# Designing a minibinder for an Alcaligenaceae four helix bundle protein

Target, a four helix bundle protein from Alcaligenaceae: MALFTELNIYKTAHELSVLCNRYVATMDRNYRGTIGADMRRDCREIIQRIQIANGRFGNERIAHIEELRWAVGQVEVAARICADRRIRALTPRQQADVILLTQSIGKQSTGWKQQTEKALANPVAKAAGSMRN

Starting binder: ERLSLREFHILLGFYRATSRAERAGDPRAGDAVVREAVRAGSPGARFFPELVLATAPPDRLEEYRRIIS

Predicted structure:
């Protein structure tokens, strides 16, 4: 079993966490302890779900991939709220930096889910026990 | 211009309520939060629909848009 820290999706999620923590630290205090704290918590959730999914297979893995996709979406939504011109807790550039990473994680999670679904839907290697095990 | 602190906390409550509802095991439960807000005439849905749409997860954005329209 590969360590979850060696996964490319983890490396991207780690970058996201570092970036969000840095940006949240500079927010006005009205936003830092509210939506900023939510962003930091969701970044931790993404990493936790990657770790858990790495240690699961089949439908269990898929369920944790969906949970991490949810958390990624929440970070993306929070960044868009923070960059709204009526709020300005993040600059448009800061939002763009965050979205680049959340979209990368999203694409990687989609690939991970599809790979897991194909393995689950094609049990030929395992069911080949009736043919070649 | 800028949202008052009260308006921000209304939006934040929307964001958190949809997040909690969907995480509790119904990925569409956020849709229901938005529908109830529209039915009840909540200030966020009535006056700041773009901010309510900003709370939409990427895969729910079109549905939130339909609900608000």

All structures and binding effects here are computed rather than measured, so experiments might show something different.

## The binder's first helix, from target N30 to W70

Q: Binder L5 rests against target N30, and binder P57, in a loop, grazes target V77. What does L5→N + P57→L do?

A: The pair is predicted to impair binding, so the starting binder remains the baseline, the design on which each round builds. Binder N5 hydrogen-bonds to target N30, while binder L57 makes no lasting contact. A hydrogen bond that competes with water may not repay the lost leucine packing, though either substitution could be responsible.

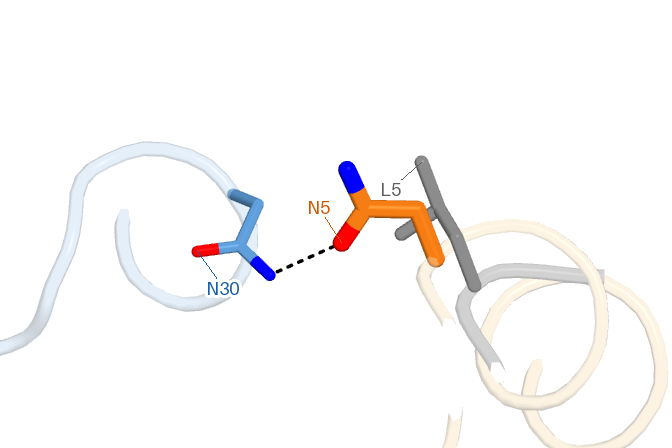
Binder L5→N beside target N30, with the old side chain gray, the new one orange and target residues blue. Only one of the repeated predictions is pictured each time, with dashes for its possible hydrogen bonds; the discussion ignores those that don't recur across predictions.

Q: Binder E22 brushes target W70. Binder R23 lies against that ring and forms a salt bridge with target E45, near target R49. How does E22→D + R23→E fare?

A: Computed binding goes down sharply, and the pair is dropped. Binder D22 packs against target W70, but binder E23 loses the ring and puts a negative charge beside target E45. Turning attraction into repulsion is a likely cause.

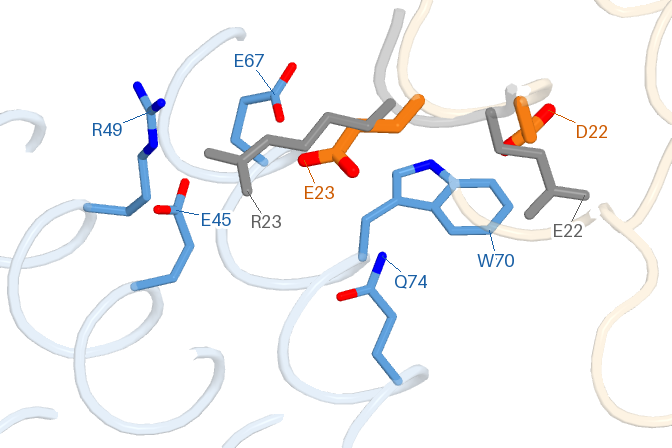
Binder E22→D + R23→E, with target E45, R49, E67 and W70.

Q: Starting again from binder R23, on target E45 and W70, and binder P57, at the edge of target V77, what follows from R23→I + P57→V?

A: This is expected to reduce affinity, and the baseline stands. Binder I23 keeps target W70 but has no salt bridge, and binder V57 has no stable partner. A branched hydrophobe may suit these charged surroundings poorly, or the loop may miss its rigid proline.

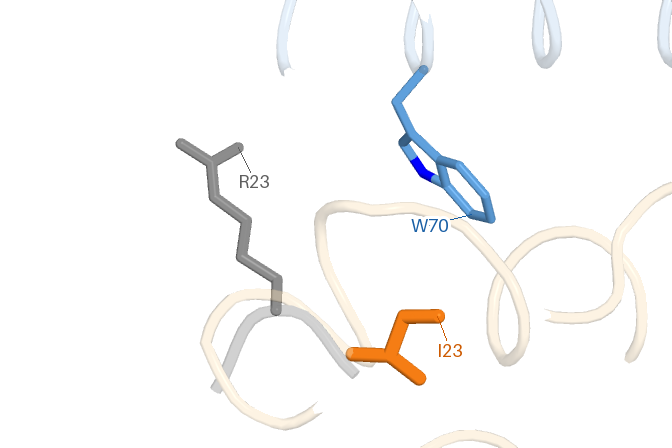
Binder R23→I near target W70, with the old binder superimposed on the new pose.

Q: Binder F8 nestles among target Y31, I35 and I87. What is the effect of F8→L alone?

A: It is predicted to impair binding severely and is discarded. The binder can no longer be placed reliably on the target. Leucine is still hydrophobic, so this patch probably needs the size and flat face of the aromatic ring as well.

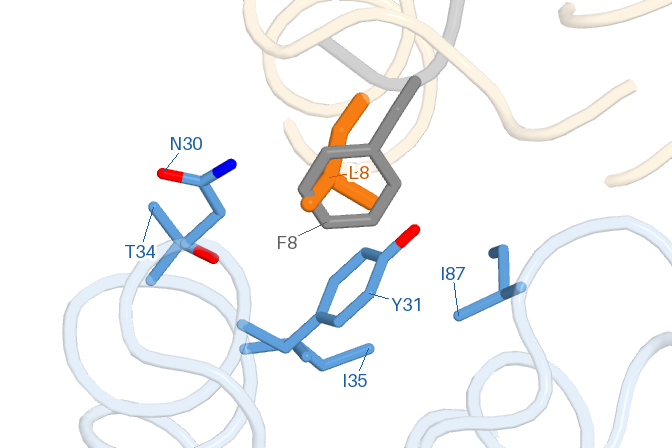
Binder F8→L, with target Y31, I35 and I87.

## The middle of the interface and the helix behind it

Q: Binder Y15 hydrogen-bonds to the backbone of target Q74 and leans on target V77 and I81. Binder T18 has no consistent target contact. What happens with Y15→H + T18→L?

A: Computed binding goes up, and both substitutions enter the baseline. Binder H15 retains target I81 without the hydrogen bond, while binder F48 gains contact with target I81, D84 and I87. The smaller ring may let the binder's third helix settle closer, or leucine may stabilize the first helix.

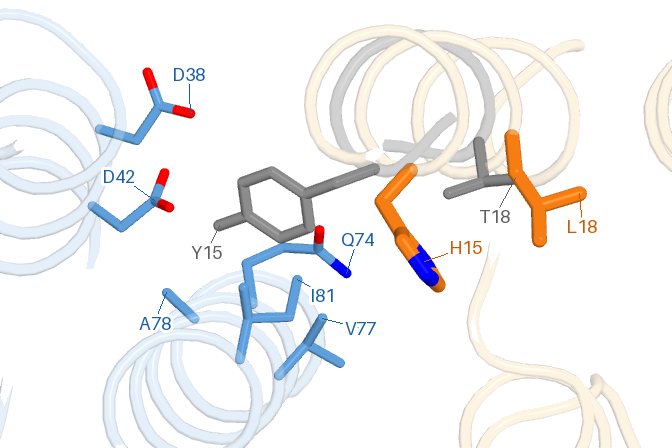
Binder Y15→H + T18→L, with target Q74, V77 and I81.

Q: Binder D31, in the second helix, makes no regular contact with the target. What comes of D31→N?

A: It is expected to enhance affinity greatly and is carried forward. Binder N31 also stays off the target, so direct contact cannot explain the gain. Elsewhere, binder H15 reaches target V77, and binder F47 replaces its neighbor F48 against target D84 and R86. Removing the charge may subtly alter how the binder's helices sit together.

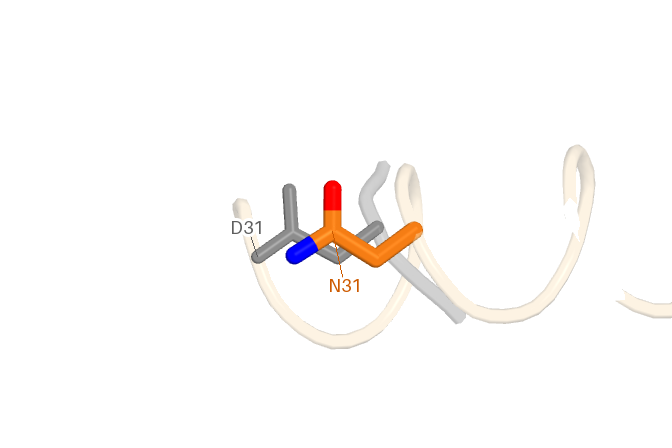
Binder D31→N, with no target residue near enough to show.

Q: Binder S19 hydrogen-bonds to target Q74. Binder R23 now pairs with target E45 and E67 while lying on target W70. How does S19→E + R23→Q compare?

A: Computed binding goes down steeply, and neither substitution is kept. Binder Q23 hydrogen-bonds to target E67 and W70 in place of the salt bridges. Binder E19 pairs with target R41, but loses the hydrogen bond to target Q74 and approaches the acidic target D42. That repulsion may contribute, although this round cannot divide the cost.

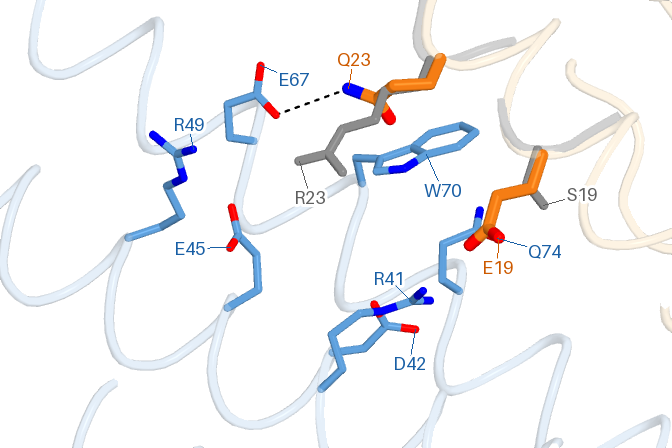
Binder S19→E + R23→Q, with target R41, D42, E45, E67, W70 and Q74.

Q: Binder G30 sits in the second helix without a steady partner on the target. Does G30→A matter?

A: Predicted binding is about the same, so glycine stays. Binder A30 adds no contact. Alanine generally favors helices more than glycine does, but no benefit shows here.

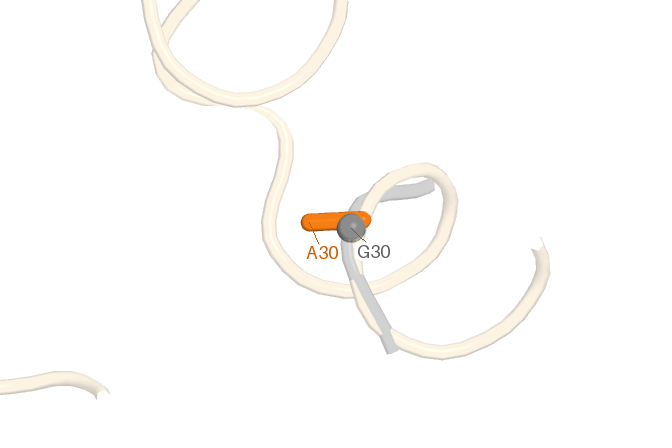
Binder G30→A, with no target residue in drawing range.

## The interface edges and the binder's scaffold

Q: Binder L5 touches target N30, and binder E22 now rests on target W70. What does L5→N + E22→L bring?

A: It is predicted to impair binding and is set aside. Binder N5 touches and hydrogen-bonds to target N30, and binder L22 keeps target W70. However, binder F47 loses target I87, and binder L51 loses target V77. Both rounds with L5→N fare poorly, which casts suspicion on asparagine without isolating it.

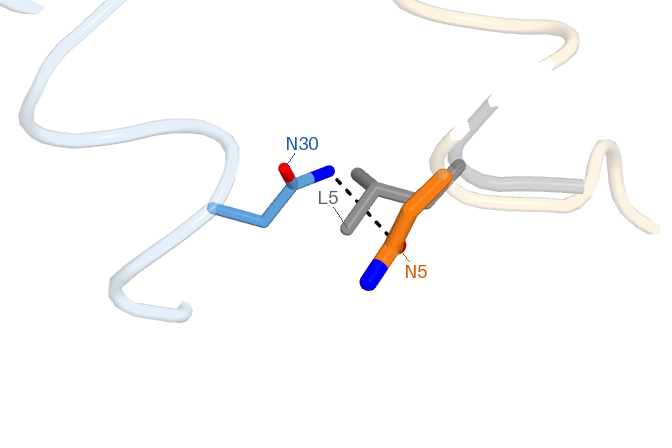
Binder L5→N next to target N30.

Q: Neither binder E36, in the second helix, nor binder P49, in the third, holds a target contact. What is the result of E36→S + P49→V?

A: The pair is predicted to improve binding and joins the baseline. Neither new residue engages the target, and binder R2 loses its packing against target R86, so the contacts leave the gain unexplained. Replacing a helical proline or removing a negative charge could help indirectly.

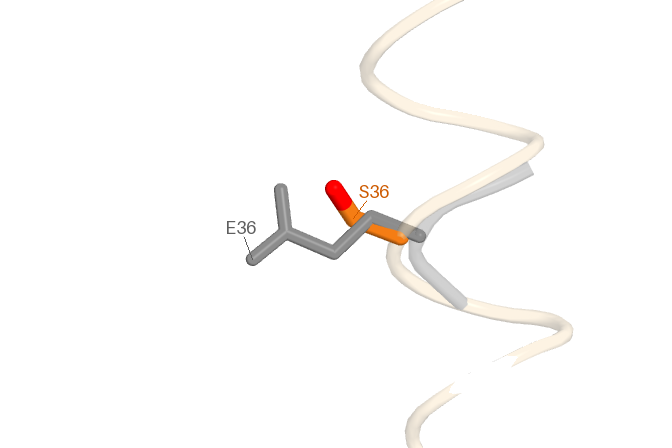
Binder E36→S, with no target residue close enough to appear.

## Around the target's D84–R88 loop and neighboring helices

Q: Binder F47 lies against target D84, R86 and I87, and binder E50 forms a salt bridge with target R86. How does F47→Y + E50→R fare?

A: Computed binding hardly moves, and the baseline is retained. Binder Y47 keeps the packing and adds a hydrogen bond to target D84, while binder R50 brings a positive charge near target R86. The effects may cancel, or both may be small.

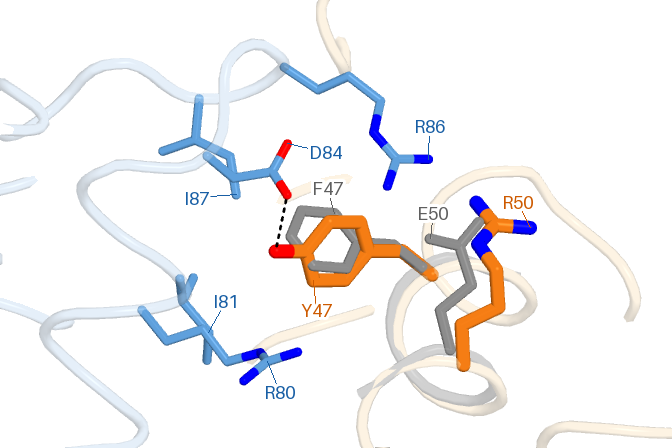
Binder F47→Y + E50→R, with target D84, R86 and I87.

Q: With binder F8 against target Y31, I35 and I87, and binder E50 paired with target R86, what does F8→K + E50→S do?

A: It is expected to reduce affinity greatly and is rejected. No dependable bound arrangement emerges. Lysine is the likelier cause, since burying a charge in a hydrophobic patch is costly and F8→L alone is similarly disruptive.

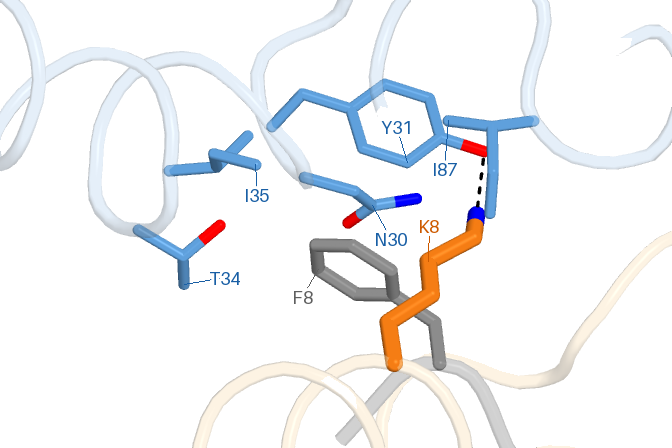
Binder F8→K, with target Y31, I35 and I87.

Q: Binder L61 belongs to the fourth helix and has no persistent target contact. What about L61→R?

A: Expected affinity is essentially unchanged, and leucine remains. Binder R61 finds no partner on the target either, which probably explains why such different chemistry is tolerated.

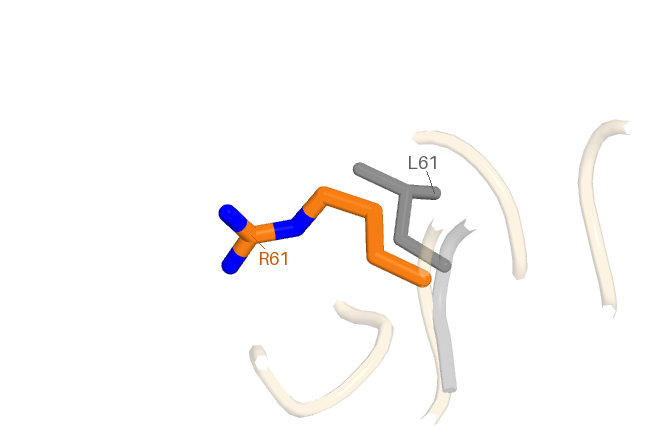
Binder L61→R, with no target residue nearby to draw.

Q: Binder H15 sits on target V77 and I81, and binder S19 hydrogen-bonds to target Q74. What follows from H15→M + S19→E?

A: Computed binding goes down, so the baseline holds. Binder M15 keeps target I81, but both it and binder L51 lose target V77. Binder E19 touches target W70 and again pairs with target R41 close to target D42. Thinner packing, repulsion and the lost serine hydrogen bond could each outweigh the new salt bridge.

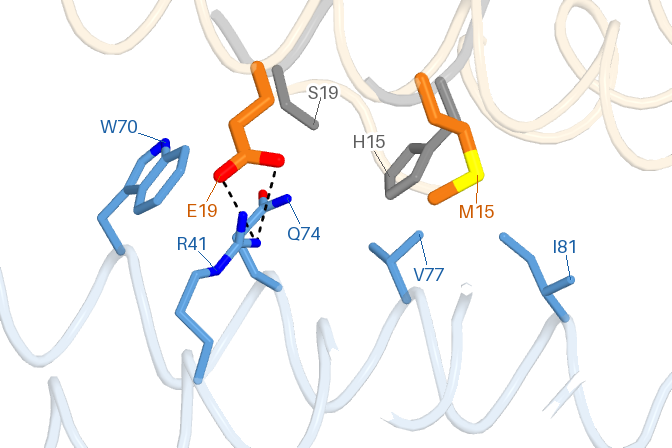
Binder H15→M + S19→E, with target R41, W70, Q74, V77 and I81.

Q: Binder L3, in the opening loop, shares a backbone hydrogen bond with target R86 and touches target I87. Binder F8 covers target Y31, I35 and I87. How does L3→I + F8→Q compare?

A: It is predicted to impair binding and is not adopted. Binder I3 preserves the backbone bond and touches target R86 and I87. Binder Q8 hydrogen-bonds to target Y31 and still reaches target I87, but loses target I35, while binder L12 slips off target T34. Poorer hydrophobic coverage at binder position 8 is the more plausible cause.

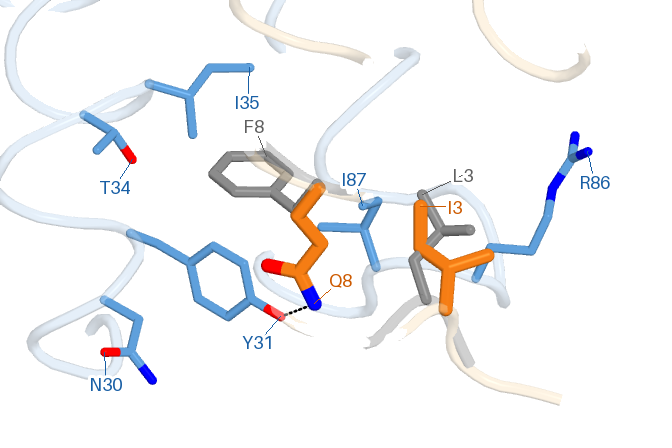
Binder L3→I + F8→Q, with target Y31, I35, R86 and I87.

Q: Binder F47 contacts target D84, R86 and I87. What does F47→Y do by itself?

A: Computed binding stays roughly level, and phenylalanine is kept. Binder Y47 holds the same contacts and hydrogen-bonds to target D84, perhaps only replacing bonds to water. Since tyrosine alone is neutral, the earlier E50→R probably costs little too.

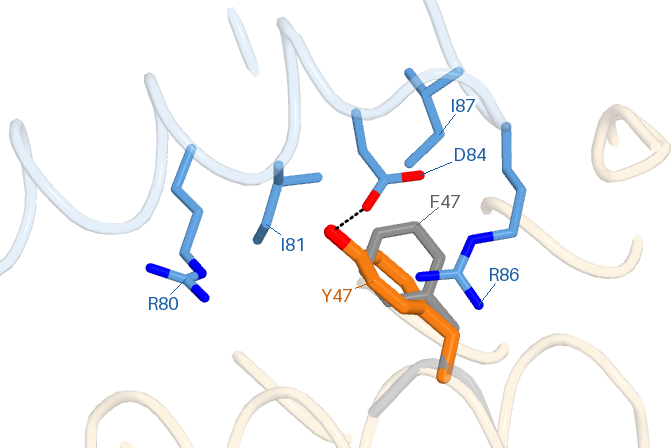
Binder F47→Y beside target D84, R86 and I87.

## Along the target's helical face

Q: Binder E1 skims target R86, and binder R16 forms a salt bridge with target D38. What is the effect of E1→L + R16→H?

A: Predicted affinity is much the same, leaving the baseline in place. Binder L1 only brushes target R85 and R86, and binder H16 hydrogen-bonds to target D38. A polar partner may be enough for this aspartate, even without a full charge.

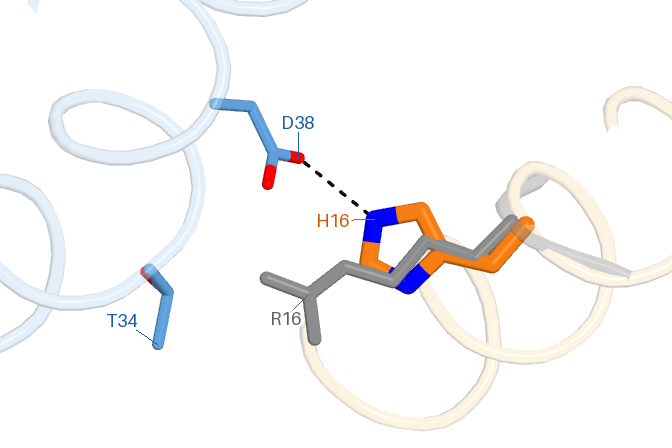
Binder R16→H, with target T34 and D38.

Q: Binder H15 meets target V77 and I81, while binder F47 spans target D84, R86 and I87. What comes of H15→M + F47→V?

A: The pair is expected to reduce affinity and is dropped. Binder M15 retains only target I81, binder V47 retains only target R86, and binder L51 again loses target V77. Both rings may fill this surface better than their replacements, though neither substitution is tested alone.

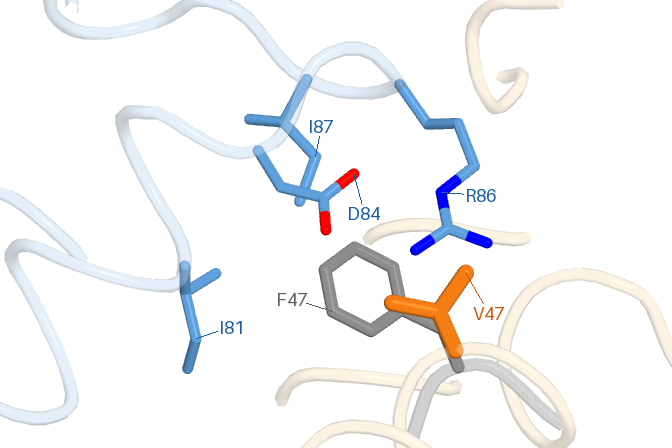
Binder F47→V, with target I81, D84, R86 and I87.

Q: Binder R23 forms salt bridges with target E45 and E67, lies on target W70 and sits near target R49. What does R23→S do?

A: Computed binding is little changed, and arginine stays. Binder S23 still touches target W70, now joined by binder S19. Relief from repulsion by target R49 may offset the lost salt bridges. The earlier setbacks involving this position therefore probably reflect the particular replacements or their companion substitutions, although the baselines differ.

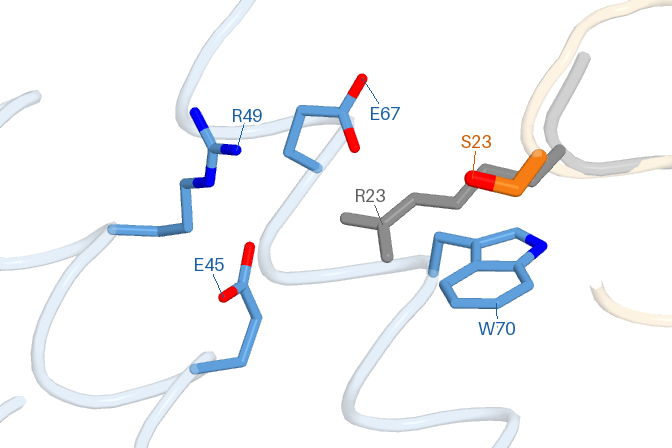
Binder R23→S, with target E45, R49, E67 and W70.

## The whole interface

The best design overall carries Y15→H + T18→L + D31→N + E36→S + P49→V. Together these are predicted to improve binding greatly over the start, with a confidently modelled interface.

Its sequence: ERLSLREFHILLGFHRALSRAERAGDPRAGNAVVRSAVRAGSPGARFFVELVLATAPPDRLEEYRRIIS

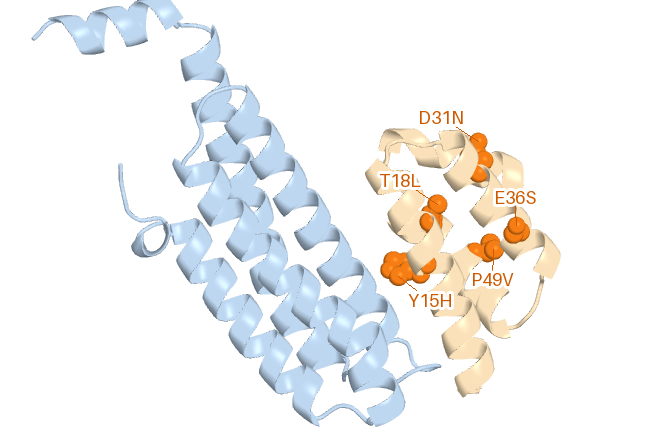
The final complex, with the target pale blue, the binder pale orange and side chains that differ from the start as orange spheres.

The predictions most clearly favor phenylalanine at binder position 8, against target Y31, I35 and I87. Around it, binder L3, L5 and L12 supply packing, and binder L3 adds a backbone hydrogen bond to target R86. They also favor an aromatic ring, phenylalanine or tyrosine, at binder position 47 against the target loop. Target V77 and I81 are covered by binder H15 and L51, and the small, neutral binder S19 suits target Q74.

The salt bridges appear more negotiable: designs lacking those of binder R16, R23 or E50 keep their computed binding. Positions away from the target also deserve attention, since asparagine at binder position 31 gives the largest predicted gain without a direct contact.

The predictions argue against leucine or polar side chains at binder position 8, and against glutamate at binder positions 19 and 23, near target D42 and E45. More tentatively, they disfavor binder N5, M15 and V47, and replacing binder P57. Apart from F8→L, all these cautions rest on paired substitutions. Overall, the predictions favor keeping the target's hydrophobic patches well covered over trading that packing for extra polar bonds.